# Substitutions in a minibinder against a Gryllotalpicola CHAD domain-containing protein

The target is a CHAD domain-containing protein from Gryllotalpicola.

Target sequence: MGEDSSEGSSVESWLRDTIDTLIGLGTAVRRNEADAVHKARTATRRLRVVLDLVPGEAASHARTELKRYGRLLGTARDFEVRAELAQGLLDAVGDSDETDAAHRRLIEGVRGEYAAAHATVMEYLDGPHYQGLIERLEEVRSGTAGLDELAVQHEARKHARAMRYLAEALGDEQTAVIGAGLQDAFGEQRDYTLLARSLEGDDDASVARIREVAGERGRAMPGGH

Starting binder sequence: MSREELRRILEEIEDFIRVIRVYIEIFERLGRLNPYQRRLLGMGIRQFRALYRRYYRMYRRAR

Predicted starting complex, target first:
């Protein structure tokens, strides 16, 4: 029974929730429900980041298909936004007889482009690539390999370091300092987690106090400074 | 700087912002994100968005 045991299960739960959300949004996209294309695109982007933490061919294949799905959703979303903006301008400006036909053609044109882009998404959803994506995602989900908190901290530190380097290359000293601060903060978190783990099994009361404080700092709890 | 190099820089900034946002969500779910770290991540997002806008203008003008 691990339901109340480790923070690693929370990362696994986040992954499973995000996979389930993406799958459910496929149904919403098929129904052309409000905001479904936008939400599905967001879910593809979020899932790709986390799948980098998951080893194996299923995760690699899923990342590739999510990129493809995301591109199709992005095209549809662009036309959806244009139609919303165009309609909003028509509502604000008010039509005159001289401009009504041109305004209707603009709206109809953009809505037609959305319908075509949505149809392309529907073809993807009905095709073998989406079937393959779902199979790979379910394989990842059912595998239940625990994402270790130290691995997440390690990846966070790597991205903070990359932030510093990119900011330095672009000449942005303020952002580089922010990246260095994050790099240090996540590194400290990891070091305290390792310290707390190294003290497990020592029953001395004074060591138990040290282990407790180290664990709090490794979990970044508000009182742990 | 060439138009192609600018495109790659823009993609890197955009990818990085996406990665930061996902890690905020993960660490918040873990209960592992204190207010200081939250502020730093938010500041990073704002700074990289400003960088994106600057480089996007350069990209628009590149030949």
């Amino acid at each position: 029974m691990g339901e109340d045991s480790s923070e690693g299960s929370s990362v696994e739960s986040w992954l499973r929730d995000t996979i389930d959300t993406l799958i459910g949004l496929g149904t919403a996209v098929r129904r052309n429900e409000a905001d479904a294309v936008h939400k599905a695109r967001t879910a593809t982007r979020r899932l790709r980041v986390v799948l980098d933490l998951v080893p194996g061919e299923a995760a690699s294949h899923a990342r590739t298909e999510l990129k493809r799905y995301g591109r199709l959703l992005g095209t549809a979303r662009d036309f959806e936004v244009r139609a919303e903006l165009a309609q909003g301008l028509l509502d604000a400006v008010g039509d005159s007889d001289e401009t009504d036909a041109a305004h209707r053609r603009l709206i109809e044109g953009v809505r037609g482009e959305y319908a075509a882009a949505h149809a392309t998404v529907m073809e993807y959803l009905d095709g073998p690539h989406y079937q393959g994506l779902i199979e790979r995602l379910e394989e990842v989900r059912s595998g239940t390999a625990g994402l270790d908190e130290l691995a997440v901290q390690h990846e966070a530190r790597k991205h903070a370091r990359a932030m510093r380097y990119l900011a330095e290359a672009l000449g942005d000293e303020q952002t580089a300092v922010i990246g260095a601060g994050l790099q240090d903060a996540f590194g400290e978190q990891r070091d305290y987690t390792l310290l707390a783990r190294s003290l497990e099994g020592d029953d001395d009361a004074s060591v138990a106090r040290i282990r407790e404080v180290a664990g709090e700092r490794g979990r970044a709890m508000p009182g742990g400074h | 700087m060439s138009r192609e190099e600018l495109r790659r820089i823009l993609e890197e900034i955009e990818d990085f912002i996406r990665v930061i946002r996902v890690y905020i969500e993960i660490f918040e779910r873990l209960g592992r994100l204190n207010p200081y770290q939250r502020r730093l991540l938010g500041m990073g997002i704002r700074q990289f968005r400003a960088l994106y806008r600057r480089y996007y203008r350069m990209y628009r003008r590149a030949r």

Every structure and binding outcome described here is a computational prediction, not a measurement.

## p.Glu14Gly and p.Arg29Glu

The mutant combining p.Glu14Gly and p.Arg29Glu has predicted affinity similar to that of the parent sequence (the best design so far, here the starting binder). In binder helix 1, Gly14 gives up a marginal contact with target Arg45. Arg29 lies against target Ser10 and Trp14 and forms a salt bridge with Asp17, whereas Glu29 hydrogen-bonds to Trp14. The binder shifts position, and neither substitution is kept.

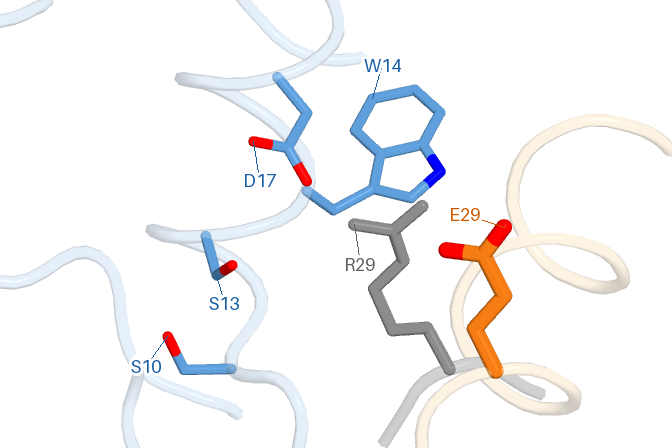
Substitution p.Arg29Glu near target Ser10, Trp14 and Asp17, with the old side chain gray, the new one orange and target residues blue. These views use one predicted model apiece and draw its polar contacts as dashes; the text counts only contacts that most of the models share.

## p.Asn34Thr

Computationally, the binder carrying p.Asn34Thr binds comparably to the parent sequence. In the loop between the binder's helices, Asn34 only grazes target Ala220 and His225. Thr34 rests more firmly against Ala220, with no evident benefit, and is not retained.

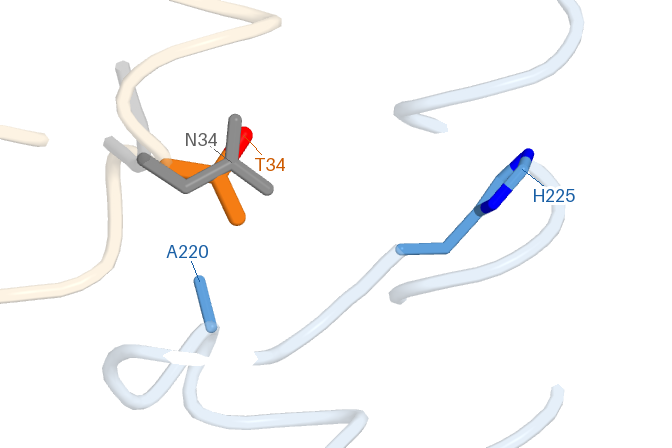
Substitution p.Asn34Thr beside target Ala220 and His225.

## p.Phe16Val

The binder with p.Phe16Val is predicted to underperform the parent sequence by a wide margin. Phe16, in helix 1, sets its ring against target Ala162 and Met163. The mutant cannot be placed reliably on the target, so its contacts are unknown, but valine is probably too short to cover this nonpolar patch. Phe16 stays.

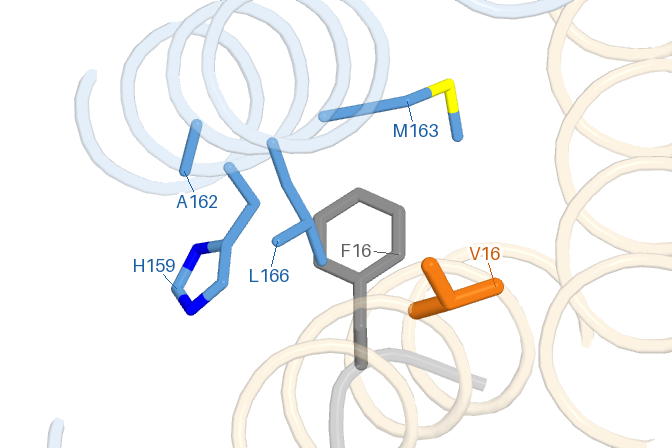
Substitution p.Phe16Val overlaid on the parent pose, with target His159, Ala162, Met163 and Leu166.

## p.Arg18Glu

Mutant p.Arg18Glu has much higher predicted affinity than the parent sequence. Arg18, in helix 1, presses against target Arg45, bringing two positive charges together. Glu18 preserves the packing without the repulsion, which plausibly explains the gain. Binder Glu14 also acquires a salt bridge with target Arg41, although binder Arg29 loses its bridge to target Asp17. This mutant becomes the parent sequence.

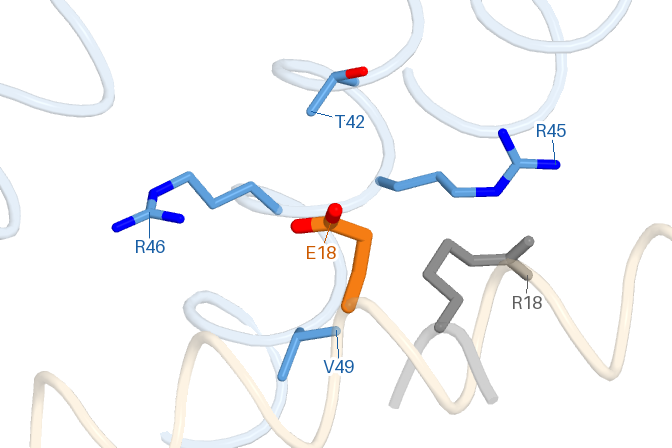
Substitution p.Arg18Glu among target Thr42, Arg45, Arg46 and Val49.

## p.Ile13Tyr and p.Leu40Val

Computationally, the binder carrying p.Ile13Tyr and p.Leu40Val binds far less favorably than the parent sequence. In helix 1, Ile13 lightly touches target Leu166 and Leu170, while the bulkier Tyr13 lies against Met163 and Leu166. In helix 2, Leu40 contacts target Gly181 and Leu182, while Val40 meets Leu182 and Ala185. The pose moves, drawing binder Phe16 off target Ala162 and Leu166. That displacement may underlie the loss, but either substitution could be responsible, and both are discarded.

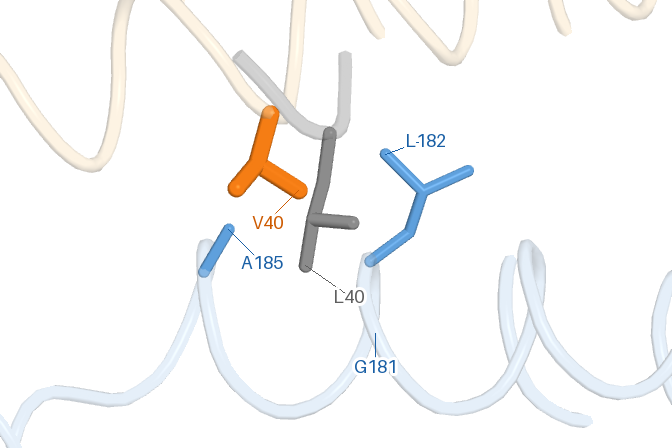
Substitution p.Leu40Val beside target Gly181, Leu182 and Ala185.

## p.Ile13Asp and p.Asn34Gln

The binder with p.Ile13Asp and p.Asn34Gln is expected to fall far short of the parent sequence. Ile13 sits at the edge of target Leu166 and Leu170, and Asn34 rests on target Ala220, but no dependable binding mode emerges for the mutant. A carboxylate beside two leucines is a likely liability, though its effect is not separated from that of Gln34. Neither is kept.

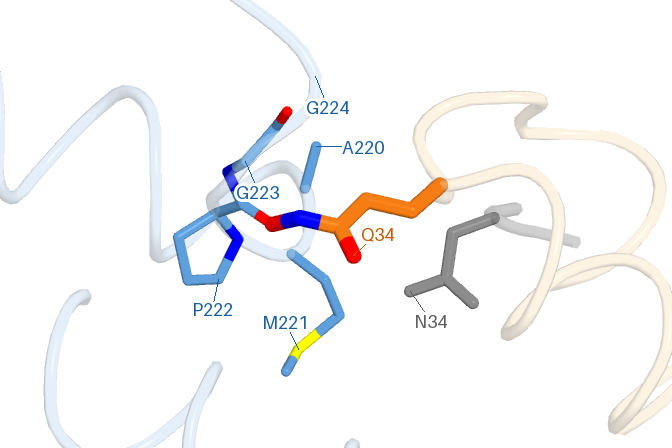
Substitution p.Asn34Gln with target residues Ala220 through Gly224.

## p.Phe16His

Mutant p.Phe16His has much lower predicted affinity than the parent sequence. Phe16 covers target Ala162, Met163 and Leu166, and the smaller, more polar His16 no longer reaches Leu166. Together with the valine result, this suggests that the site needs both bulk and hydrophobicity. Phe16 is retained.

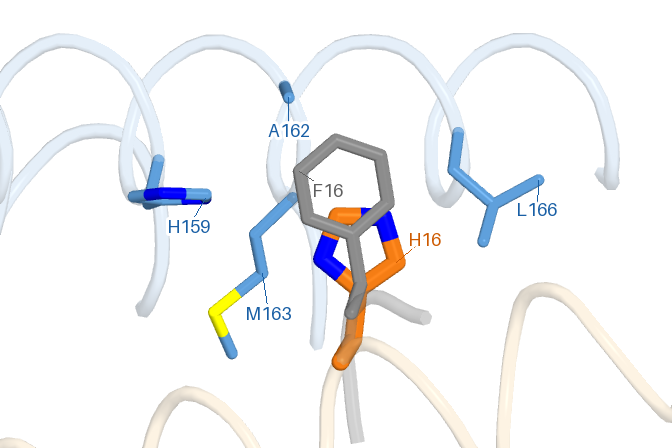
Substitution p.Phe16His with target His159, Ala162, Met163 and Leu166.

## p.Ile20Asn and p.Gln47Arg

Computationally, the binder carrying p.Ile20Asn and p.Gln47Arg binds more favorably than the parent sequence. In helix 1, position 20 trades nonpolar contact with target Met163 for a hydrogen bond to target His159. In helix 2, Gln47 lies along target Gln174, Thr175 and Ile178 and hydrogen-bonds to Gln174. Arg47 keeps these interactions and adds a hydrogen bond to Thr175 and a salt bridge with target Asp172. Both new side chains find polar partners, so either may contribute, and both enter the parent sequence.

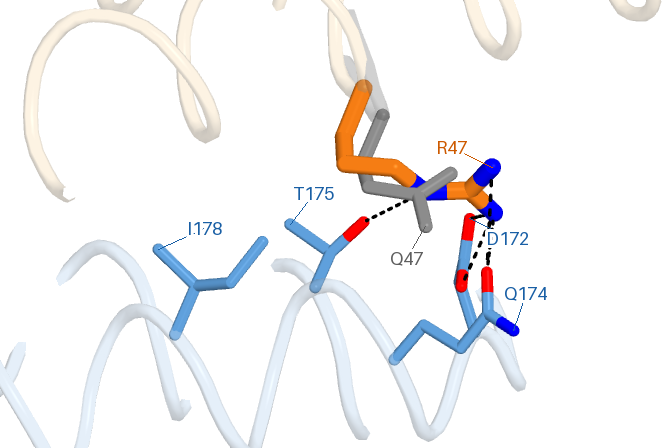
Substitution p.Gln47Arg beside target Asp172, Gln174, Thr175 and Ile178.

## p.Leu40Met and p.Leu51Lys

The binder with p.Leu40Met and p.Leu51Lys is predicted to match the parent sequence. Met40 keeps leucine's contacts with target Ile178 and Leu182 but loses Gly181. Farther along helix 2, Lys51 rests against target Asp172 as Leu51 does, forming no salt bridge despite its complementary charge. Neither is carried forward.

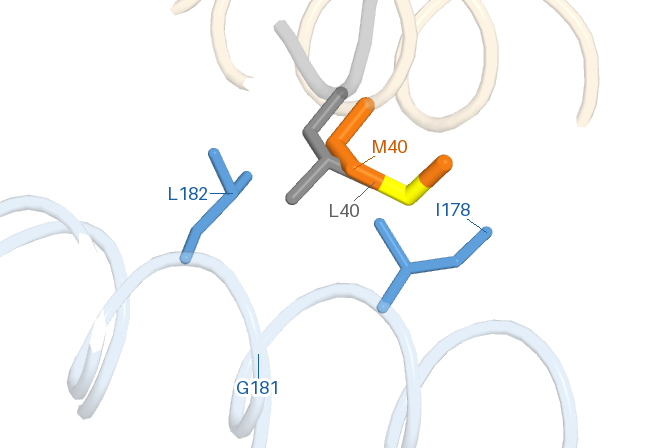
Substitution p.Leu40Met with target Ile178, Gly181 and Leu182.

## p.Val19Gly

Mutant p.Val19Gly has higher predicted affinity than the parent sequence. Val19, in helix 1, sits against target Val49 and His159, which Gly19 hardly reaches. These local contacts do not explain the gain, and glycine usually destabilizes helices. Removing the side chain may let neighbors settle better, since binder Asp15 gains a salt bridge with target Arg48 and binder Glu11 and Arg29 gain hydrogen bonds to target Arg45 and Ser13, respectively. Gly19 joins the parent sequence.

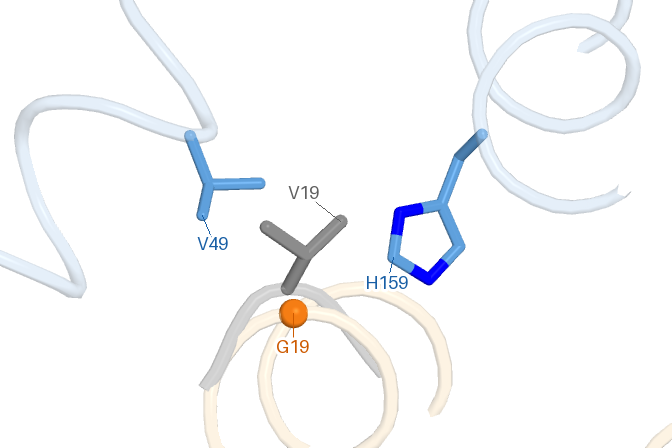
Substitution p.Val19Gly near target Val49 and His159.

## p.Leu40Phe

Computationally, the binder carrying p.Leu40Phe binds about as well as the parent sequence. Like methionine, Phe40 holds on to target Ile178 and Leu182 and gives up Gly181, which binder Tyr36 picks up. The site appears to accept several large nonpolar side chains. Leu40 remains.

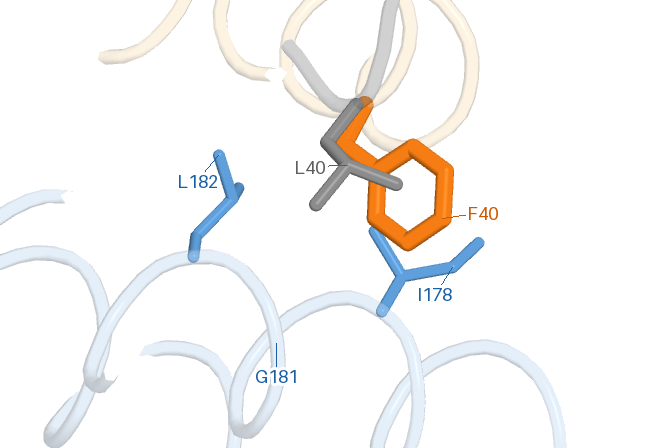
Substitution p.Leu40Phe with target Ile178, Gly181 and Leu182.

## p.Ile26Val

The binder with p.Ile26Val is expected to perform on a par with the parent sequence. Late in helix 1, Ile26 contacts target Val11, Trp14 and Val50, whereas Val26 contacts Trp14, Leu53 and Val152. One set of hydrophobic partners seems to compensate for the other, and Ile26 stays.

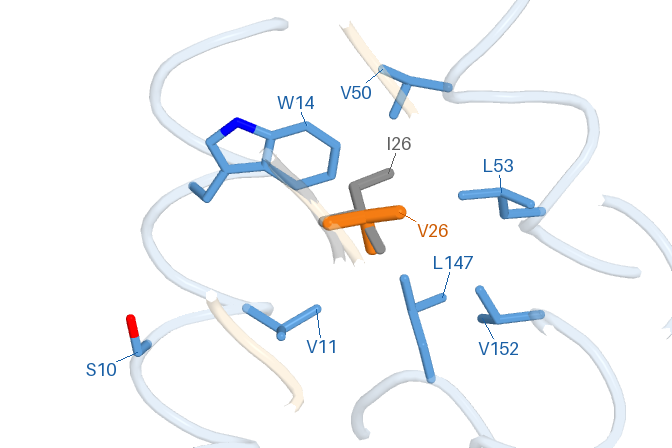
Substitution p.Ile26Val among target Val11, Trp14, Val50, Leu53 and Val152.

## p.Ile26Leu and p.Met43Glu

The mutant combining p.Ile26Leu and p.Met43Glu has predicted affinity close to that of the parent sequence. Leu26 keeps target Trp14 and exchanges Val11 and Val50 for Val152. In helix 2, Met43 leans on target Ile178, which the charged Glu43 only brushes. Both changes appear tolerated, unless their effects cancel, and neither is adopted.

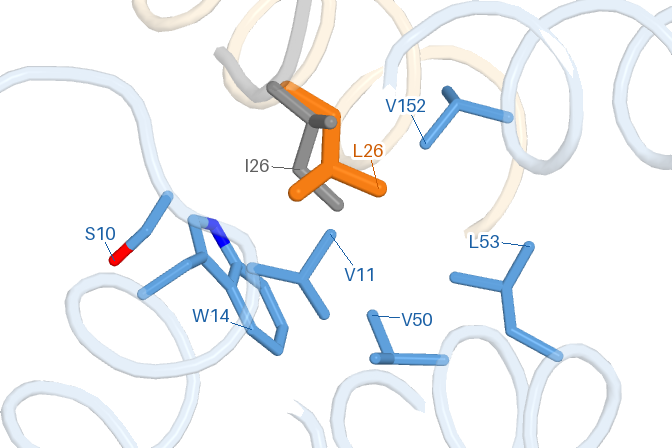
Substitution p.Ile26Leu among target Val11, Trp14, Val50 and Val152.

## p.Glu12Phe and p.Leu30Asn

Computationally, the binder carrying p.Glu12Phe and p.Leu30Asn binds comparably to the parent sequence. In helix 1, Phe12 meets target Leu166 just as Glu12 does, finding no additional partner. At the helix end, Leu30 contacts target Val152, while Asn30 merely skims target Ser10. The parent sequence is unchanged.

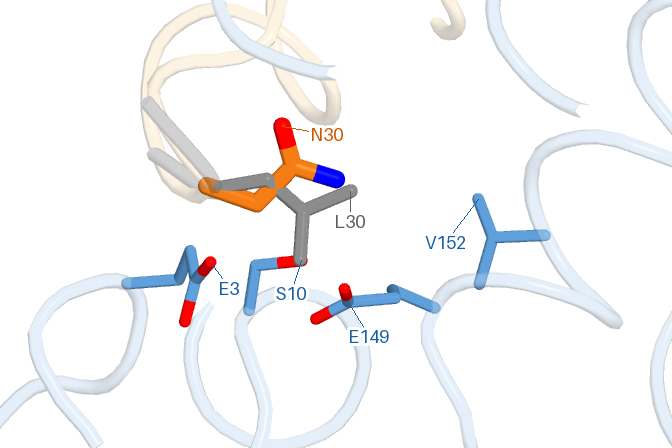
Substitution p.Leu30Asn near target Ser10, Glu149 and Val152.

## p.Glu25Arg

The binder with p.Glu25Arg is predicted to match the parent sequence. Glu25, in helix 1, hydrogen-bonds to target Trp14 and pairs with target Arg46. Arg25 loses both interactions and instead lies against Trp14. New packing by binder Val22 and Tyr23 may offset the cost of reversing the charge. Glu25 is kept.

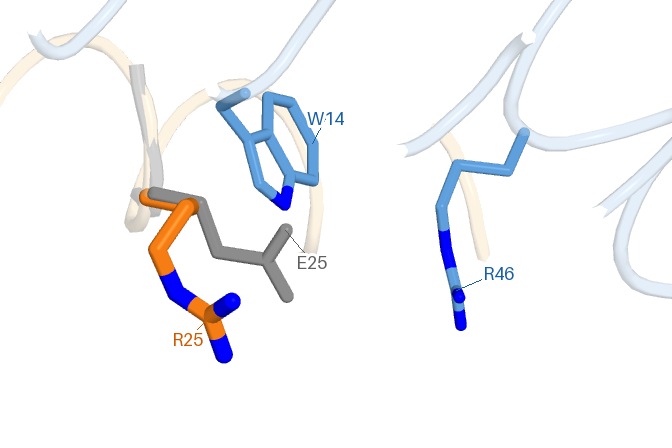
Substitution p.Glu25Arg beside target Trp14 and Arg46.

## p.Glu14Ala

Mutant p.Glu14Ala has predicted affinity similar to that of the parent sequence. Ala14 still touches target Arg45 but cannot form the salt bridge that Glu14 makes with it. That bridge seems dispensable, perhaps because binder Glu11 and Asp15 also pair with Arg45. The substitution is not carried forward.

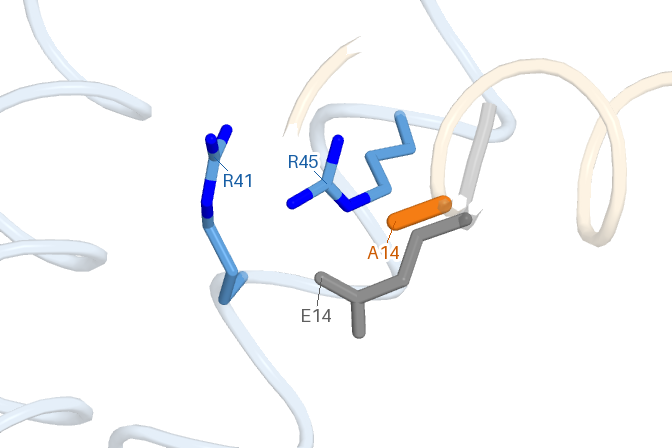
Substitution p.Glu14Ala near target Arg41 and Arg45.

## p.Glu18Leu

Computationally, the binder carrying p.Glu18Leu binds much like the parent sequence. Glu18 lies against target Thr42, Arg45 and Arg46, and Leu18 against Arg45 alone. Because a neutral side chain serves about equally well, the earlier gain here probably owes more to removing arginine than to adding a negative charge. Glu18 remains.

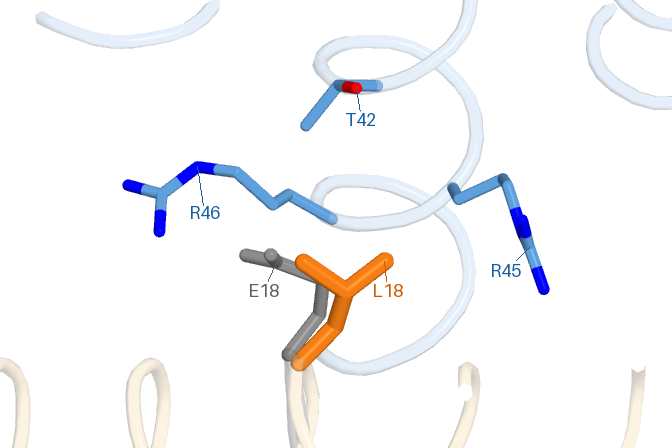
Substitution p.Glu18Leu with target Thr42, Arg45 and Arg46.

## The design with p.Arg18Glu, p.Val19Gly, p.Ile20Asn and p.Gln47Arg

The best design overall carries these four substitutions. It is predicted to bind far better than the starting binder, and its interface is modelled with confidence.

Final binder sequence: MSREELRRILEEIEDFIEGNRVYIEIFERLGRLNPYQRRLLGMGIRRFRALYRRYYRMYRRAR

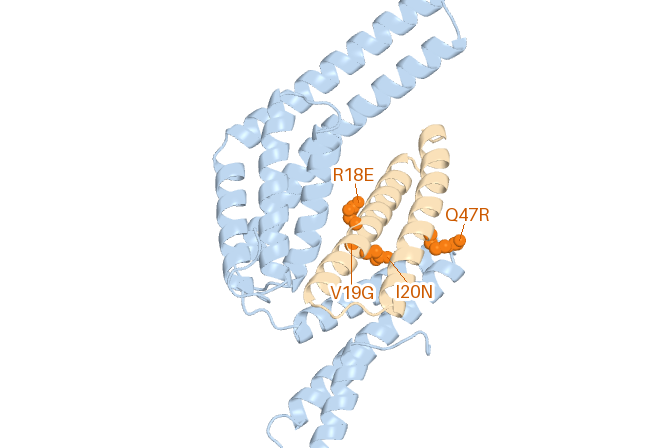
The final complex, with the target pale blue, the binder pale orange and the side chains that differ from the start as orange spheres.

## What the target wants from a binder

The predictions favor a large hydrophobic ring at binder position 16, against target His159, Ala162, Met163 and Leu166. Positions 26 and 40 also meet nonpolar surfaces but are more permissive: isoleucine, valine or leucine serves at 26, and leucine, methionine or phenylalanine at 40. Binder Val22, Tyr23, Phe27, Leu41 and Phe48 extend the modelled core, though no mutant tests them.

Around this core, the predictions favor an acidic or neutral residue at position 18, facing the arginine-rich target surface around Arg45, and glycine over valine at 19. They also favor the combination of Asn20, hydrogen-bonded to target His159, and Arg47, paired with target Asp172. The salt bridges from positions 14 and 25 each appear expendable.

The models argue against arginine at position 18 and against a smaller or more polar side chain at 16. Binder Tyr13 with Val40 and Asp13 with Gln34 are also combinations to avoid, although the share of each substitution in the predicted loss is unresolved.